# Nanobody replacements at the surface of a helix-turn-helix protein

The target is a DNA-binding helix-turn-helix protein, or possibly one domain of it. The site of interest is a largely helical surface that mixes hydrophobic and charged side chains and takes in a few loop residues.

Target sequence: MPSDAMLAAVSVPTGGREFYTPAALAAELDMSVDALKVLRSRGGGPPFVRVGRRVVYPVVGVRIWALQHMIRGGASVGA

Starting binder, a 121-residue nanobody: DVQLQESGGGSVQAGGSLTLSCTASGLTSPGNLTGWYRQAPGKERELIATITSRGLAMYKDSVQGRFIITRDNTGDNTKSTVTLQMNRLKPEDTAVYYCNTVDVITGRETWGQGTRVTVSS

Co-folded model of the target and the binder:
Amino acid sequence: MPSDAMLAAVSVPTGGREFYTPAALAAELDMSVDALKVLRSRGGGPPFVRVGRRVVYPVVGVRIWALQHMIRGGASVGA
Amino acid sequence: DVQLQESGGGSVQAGGSLTLSCTASGLTSPGNLTGWYRQAPGKERELIATITSRGLAMYKDSVQGRFIITRDNTGDNTKSTVTLQMNRLKPEDTAVYYCNTVDVITGRETWGQGTRVTVSS
């Protein structure tokens, strides 16, 4: 079964901001811009989109990623 | 070393409200993401809400609109508190509630001991 639970219907308000810049997202996660860049290269970080030479992170994608990351990081995975 | 301490659990009638708190002691790296999980008897532990270091909140659909996760990062205090306001409680919200933090770079996680919430009809 595809894990519907991983994508459990997340209601995401679209109040205002639709994208983070790398600097804004790094601040939101309390990390350096360089650390966020490493995550882009390594994988496992928030989803991003390239628009020309710039990178932006969709707010909806960041929220989904955060929930998925917590689910994967949880110590107790039920059978 | 970081320790998480949950508080605020208890018994309430359906329709009532409770506020849970999760406080990190020592203030040594509380992690980038903080989540509330719950585990009802005989069920798997489930993530219900997540908040980032700066307060971006996300919710599982079953609690969206009823639960509010917030973070107090005001001032230069040496403690960080994440709060889960639970409104319009239902008997199916009965569970042990846990908070957890994760550092997304290292993968390090810290769990609280849990606080019991009982909602009677």

Numbering is sequential along each chain and follows no antibody scheme. All structures and changes in binding are computed, and none has been checked by measurement. Each candidate carries replacements in the binder and is compared with the baseline, the best design so far.

## CDR3 and the neighbouring loops

The first candidate combines Y59I in CDR2 with I105L in CDR3. The starting design has no reliable pose, so neither original residue has assignable contacts. The bottom line is improved predicted binding, and this becomes the baseline. Binder Leu105 packs against target Leu39 and hydrogen-bonds through its backbone to target Arg42, while binder Ile59 makes no lasting contact. Leucine may fit this hydrophobic spot better than β-branched isoleucine, but the two replacements are not separated.

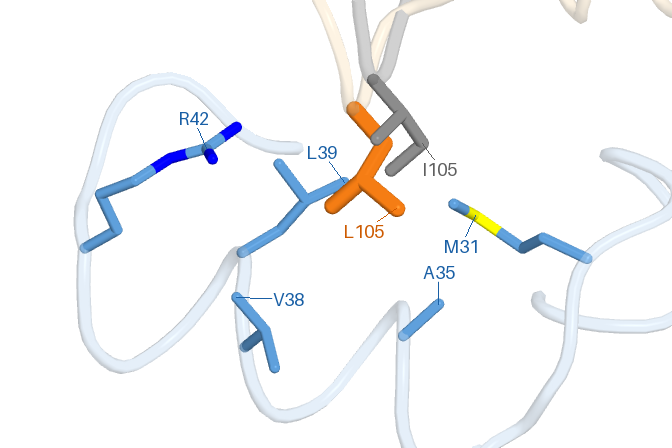
I105L beside target Met31, Ala35, Val38, Leu39 and Arg42, with the old side chain gray, the new one orange and target residues blue. The close-ups each come from a single predicted structure, whose polar contacts are dashed; a bond that most other predictions lack is treated as absent in the text.

Next come S29R, L56I and V102A. Binder Ser29 grazes target Asp30, and Val102 rests on target Met70. Binder Leu56 packs against target Glu28 and Arg63, its backbone hydrogen-bonding to the former. The variant is predicted to bind less avidly than the baseline and is dropped. It has no dependable pose; reduced hydrophobic cover over target Met70 is one possible cause.

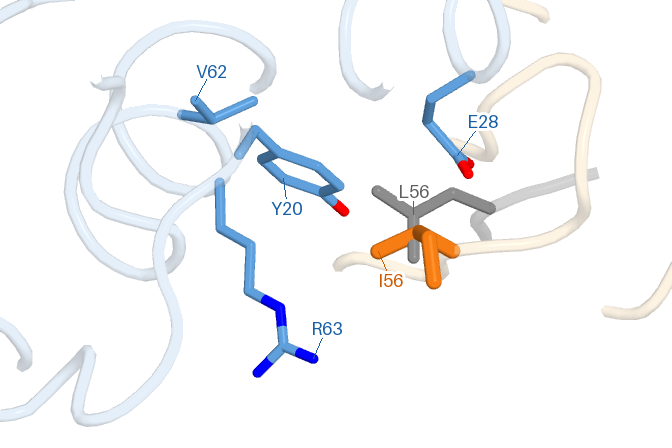
L56I near target Tyr20, Glu28, Val62 and Arg63.

## CDR2 and the target's Glu28–Asp30 stretch

T52Y and S53A alter adjacent CDR2 residues. Binder Thr52 hydrogen-bonds to target Glu28 and packs against it and Leu29, while binder Ser53 lies on target Leu29 and Asp30. The prediction is a large regression from the baseline. No reliable pose remains, and this pair alone cannot show which replacement is responsible.

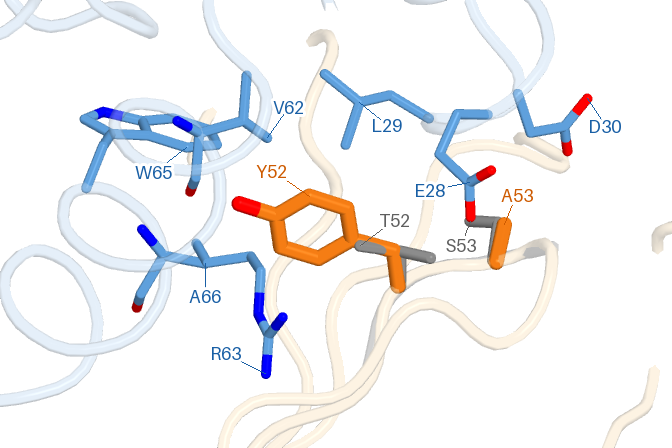
T52Y and S53A overlaid on the baseline pose, near target Glu28, Leu29, Asp30 and Arg63.

Here T52Y is examined alone, replacing the same threonine that bonds to target Glu28 and touches Leu29. Predicted binding is greatly diminished, and the pose is again unresolved. Within this baseline, the loop may depend on the threonine's hydrogen bond or lack room for an aromatic ring.

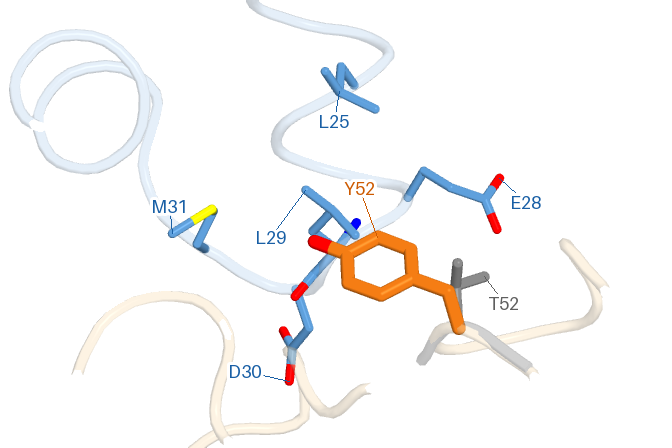
T52Y overlaid on the baseline pose, near target Leu25, Glu28, Leu29 and Asp30.

Another candidate carries P30R, R54S and E109S. Binder Pro30 and Glu109 have no persistent contacts. Binder Arg54 hydrogen-bonds to the backbone of target Ala27, pairs backbone to backbone with target Glu28, and packs against it. Should these be adopted, the target is expected to be held far more weakly. The binder cannot be placed reliably. Loss of the bond to target Ala27 may matter in this setting, although no replacement is isolated.

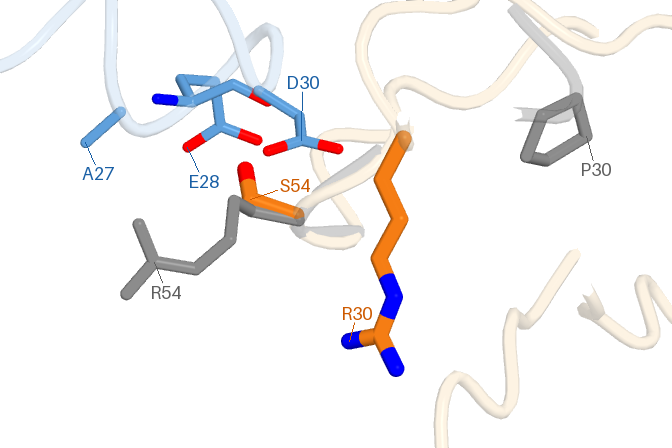
R54S and P30R overlaid on the baseline pose, near target Ala27, Glu28 and Asp30.

R54M singles out that arginine, with its bonds to target Ala27 and Glu28. The computed verdict is a large loss, with no settled pose. Methionine keeps much of arginine's length but has neither its charge nor its hydrogen-bond donors, suggesting that this acidic stretch prefers a polar partner.

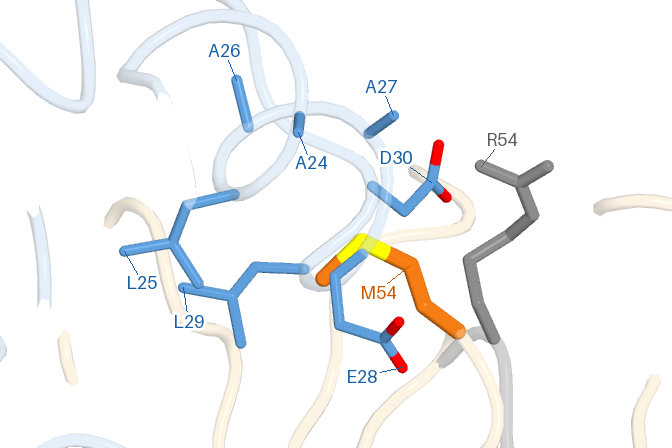
R54M overlaid on the baseline pose, beside target residues Ala24 through Asp30.

N32Y, G35S and A57L each enlarge a residue. Binder Asn32 hydrogen-bonds to the backbone of target Leu29, while binder Gly35 and Ala57 brush target Met70 and Arg63, respectively. On balance, predicted binding is much poorer. No pose is trustworthy, perhaps because tyrosine cannot reproduce the asparagine's short bond or because the added bulk crowds the interface.

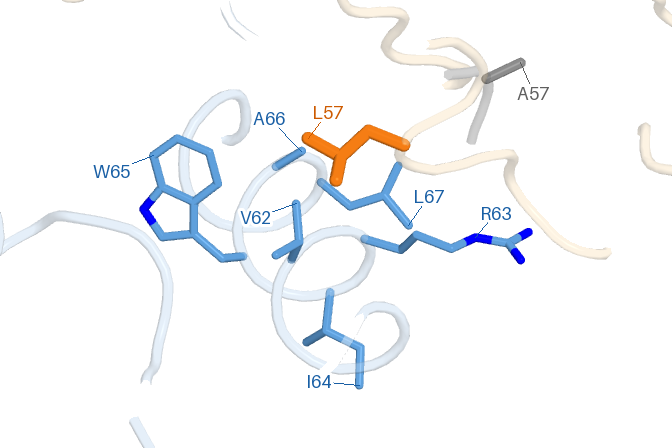
A57L overlaid on the baseline pose, beside target residues Val62 through Leu67.

T52Y is next paired with E109S. Binder Thr52 still bonds to target Glu28, and binder Glu109 has no steady partner. This variant is expected to bind far less avidly than the baseline, which stays unchanged. As with T52Y alone, no clear pose emerges, so the CDR3 replacement does not appear to compensate.

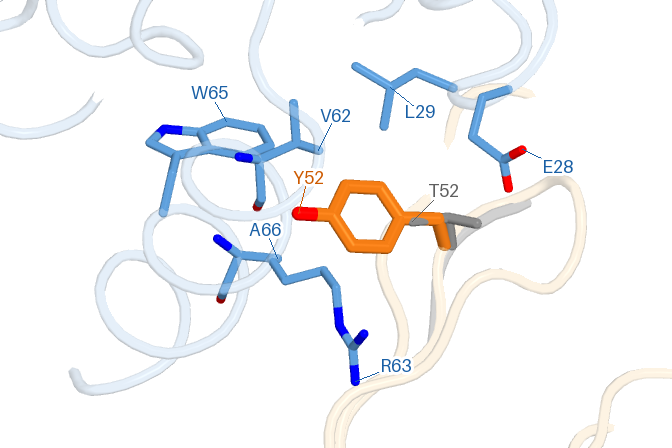
T52Y overlaid on the baseline pose, near target Glu28, Leu29, Arg63 and Ala66.

## CDR1, CDR2 and the interface rim

P30R and G107N replace two binder residues without lasting target contacts. The pair is a predicted improvement on the baseline and is carried forward. Binder Asn107 hydrogen-bonds to target His69 and Arg30 grazes target Asp30, although binder Trp111 loses its packing on target Val77. The new bond and a positive charge beside an aspartate could each contribute.

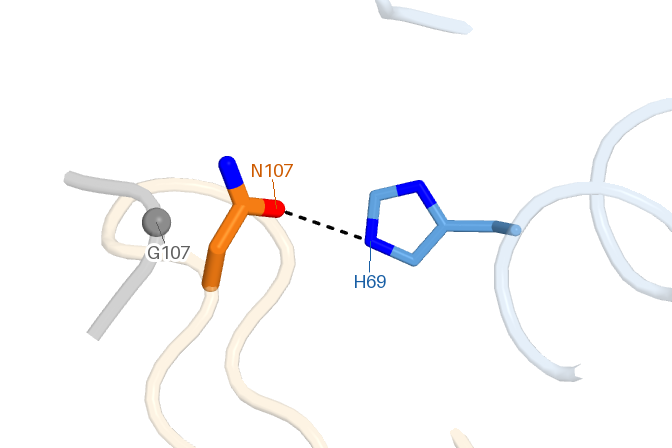
G107N beside target His69.

Here S53A is examined alone, at a serine that now only skims target Glu28, Leu29 and Asp30. Modelled binding is enhanced, and the replacement is kept. Binder Ala53 packs against target Leu29 and Asp30 and forms a backbone-to-backbone hydrogen bond with target Glu28. Removing a hydroxyl that had no bond to the target plausibly lets the loop sit closer.

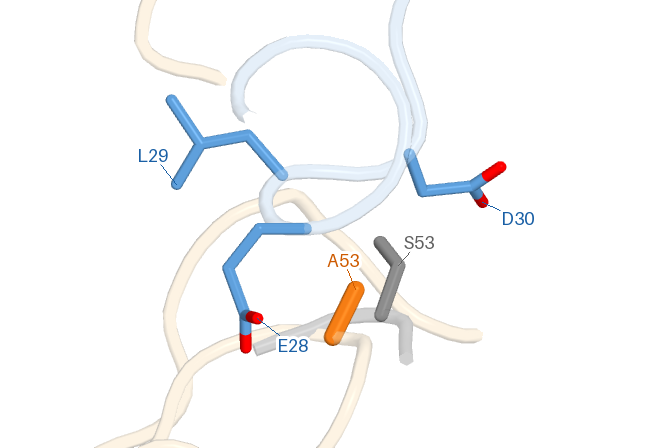
S53A beside target Glu28, Leu29 and Asp30.

N32Q, T34V and G35T all lie in CDR1. Binder Asn32 packs against target Leu29 and bonds to its backbone, while binder Thr34 and Gly35 lightly touch target Met70. With these adopted, the target would be held far more weakly, according to the prediction. The pose becomes uncertain. Glutamine's extra methylene may misplace the amide, or threonine may not fit where glycine sat.

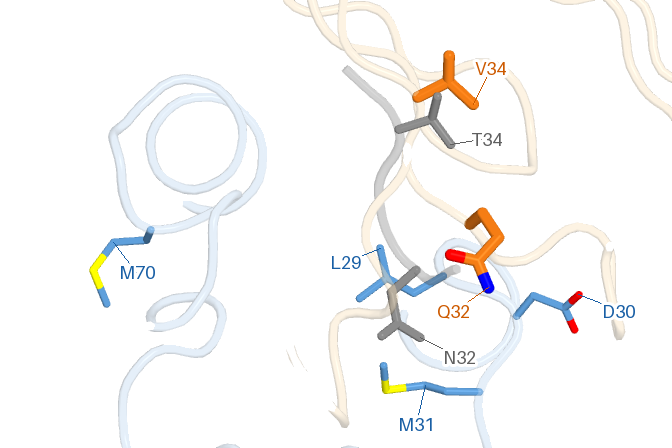
N32Q and T34V near target Leu29, Asp30, Met31 and Met70.

T52Y and R54S now appear together, along with I59Y, which restores the starting residue. Binder Thr52 bonds to target Glu28 and packs against it and Leu29. Binder Arg54 retains its packing and backbone pairing with target Glu28, and Ile59 grazes target Ala8. The computed verdict is a gain, and all three enter the baseline.

Binder Tyr52 packs on target Leu29, while Ser54 keeps the backbone pairing and adds hydrogen bonds to both the backbone and side chain of target Glu28. Binder Tyr59 still only grazes target Ala8. Binder Ala53 and Leu56 lose their backbone bonds to target Glu28, and Leu56 no longer packs on target Arg63. Serine may take over the threonine's polar role while making room for tyrosine. That could explain why both previously fared badly apart, though the baseline has also changed.

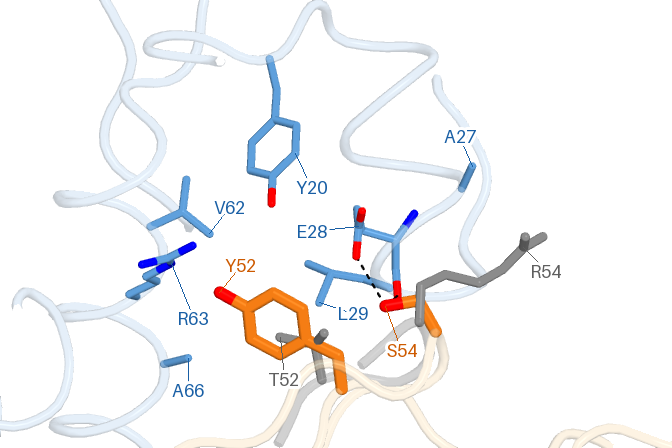
T52Y and R54S near target Ala27, Glu28, Leu29 and Arg63.

The following candidate carries G31D, L33Q and E109N. Binder Gly31 brushes target Leu29, Leu33 packs against target Ala66 and Met70, and Glu109 rests on target Gly73. The upshot is much poorer predicted binding, with no reliable pose. Glutamine would put a polar group on a hydrophobic patch, and aspartate a negative charge near target Asp30; either could be costly.

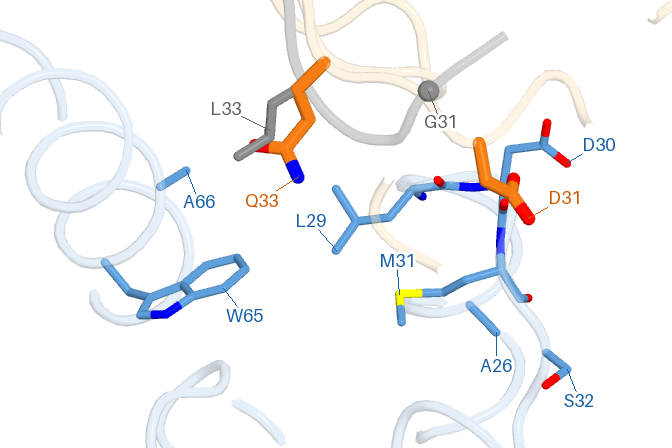
L33Q and G31D overlaid on the baseline pose, near target Leu29, Asp30, Trp65 and Ala66.

G31Y, N32V and N107K follow. Binder Gly31 skims target Leu29, Asn32 bonds to that residue's backbone, and Asn107 now only brushes target Arg42 and His69. The variant is predicted to bind far less avidly than the baseline. Its placement is unresolved. Valine cannot make the asparagine's side-chain bond, tyrosine may crowd the loop, and lysine may be repelled by target Arg42.

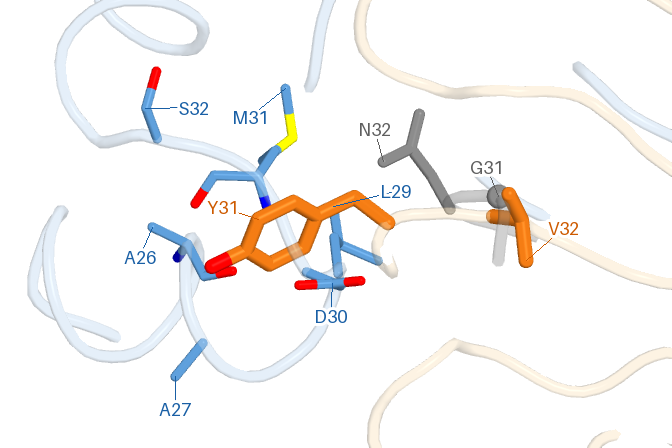
G31Y and N32V overlaid on the baseline pose, near target Leu29, Asp30 and Met31.

S54N, L56H and M58V return to CDR2. Binder Ser54 hydrogen-bonds to target Glu28, Leu56 lightly touches target Glu28 and Arg63, and Met58 packs against target Arg63 and Leu67. The set is computed to be a large regression, leaving no dependable pose. Asparagine may be too long for the serine's bonding geometry, and valine too short to match methionine's reach.

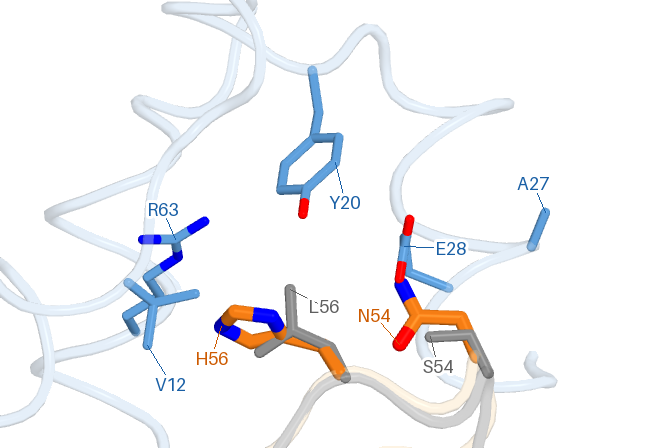
S54N and L56H overlaid on the baseline pose, near target Val12, Tyr20, Glu28 and Arg63.

## The loop margins and the target's C-terminal region

Here T28E, T106K and E109N are examined. Binder Thr28 and Thr106 have no steady contacts, and Glu109 packs on target Gly73. Predicted binding is enhanced, and this candidate becomes the baseline. Binder Glu28 and Lys106 remain without partners, while Asn109 only grazes target Gly73. Elsewhere, binder Asn32 regains packing on target Leu29, and binder Val104 shifts from target Met31 to Leu39, adding a backbone bond to target Arg42. The new side chains' own contacts do not explain the gain, which may be indirect.

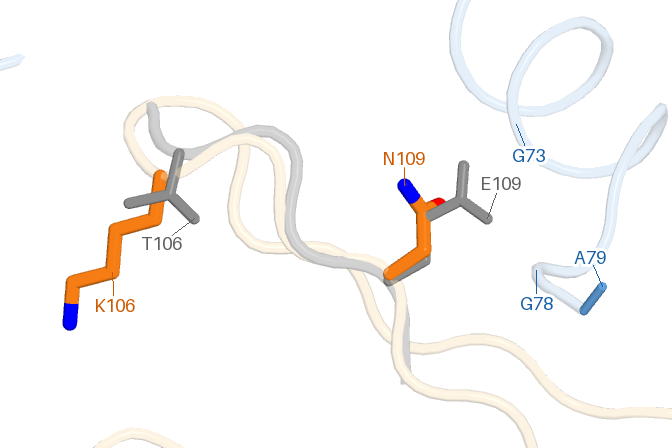
E109N and T106K, with target Gly73, Gly78 and Ala79.

L56R, N107T and N109S come next. Binder Leu56 now packs against target Val12, Asn107 has no lasting contact, and Asn109 brushes target Gly73. Should they be adopted, the target is predicted to be held more weakly, so they are set aside. Binder Arg56 forms a salt bridge with target Glu28, Thr107 grazes target Arg42, and Ser109 has no steady partner. Binder Ala53 regains its backbone pairing with target Glu28, but Ser54 loses a bond to that backbone. The salt bridge may not repay the lost hydrophobic contact and altered bonding.

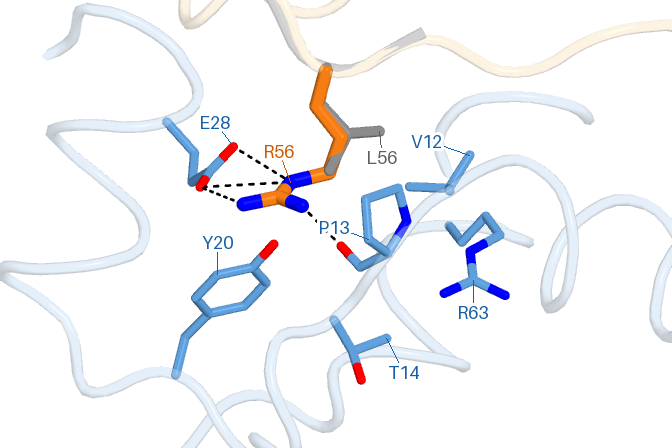
L56R near target Val12, Tyr20, Glu28 and Arg63.

T34I replaces a binder threonine that lightly touches target Met70. The predicted verdict is a loss, and the threonine stays. Isoleucine makes the same marginal contact, so the contacts offer no explanation.

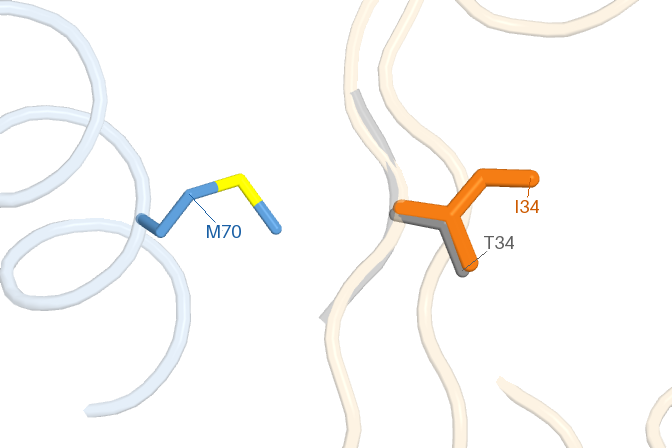
T34I beside target Met70.

## The assembled interface

The best design is the baseline established by T28E, T106K and E109N. It also carries P30R, T52Y, S53A, R54S, I105L and G107N. It has a confidently modelled interface and is predicted to bind far better than the start.

Final sequence: DVQLQESGGGSVQAGGSLTLSCTASGLESRGNLTGWYRQAPGKERELIATIYASGLAMYKDSVQGRFIITRDNTGDNTKSTVTLQMNRLKPEDTAVYYCNTVDVLKNRNTWGQGTRVTVSS

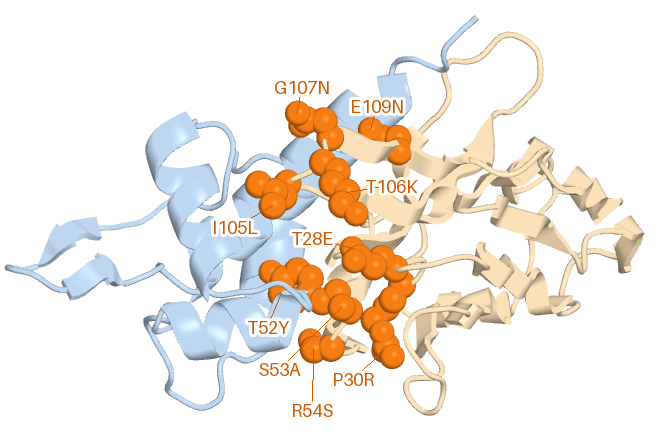
The final complex, with the target pale blue, the binder pale orange and side chains that differ from the start as orange spheres.

Along the target's Glu28–Asp30 stretch, the predictions favor compact polar side chains: binder Ser54 bonds to target Glu28, and binder Asn32 to the backbone of target Leu29 and Asp30. Binder Arg30 supplies a positive charge, forming a salt bridge with target Asp30 in the final model. Small Ala53 and aromatic Tyr52 cover target Leu29, with the tyrosine favored only in a design that also has Ser54.

Elsewhere the predictions favor hydrophobic packing. Binder Leu33, Tyr37, Leu47 and Val102 surround target Met70, with Tyr37 also bonding to its backbone. Binder Val104 and Leu105 cover target Leu39 and bond through their backbones to target Arg42. Binder Leu56 meets target Val12, Met58 meets target Arg63 and Leu67, and Trp111 meets target Gly74 and Val77.

The predictions disfavor methionine at binder position 54, isoleucine at 34, and tyrosine at 52 while Arg54 remains. Less certainly, since these replacements come only in groups, they argue against enlarging binder Gly31 or Gly35, replacing Asn32, or making the hydrophobic contact residues shorter or more polar.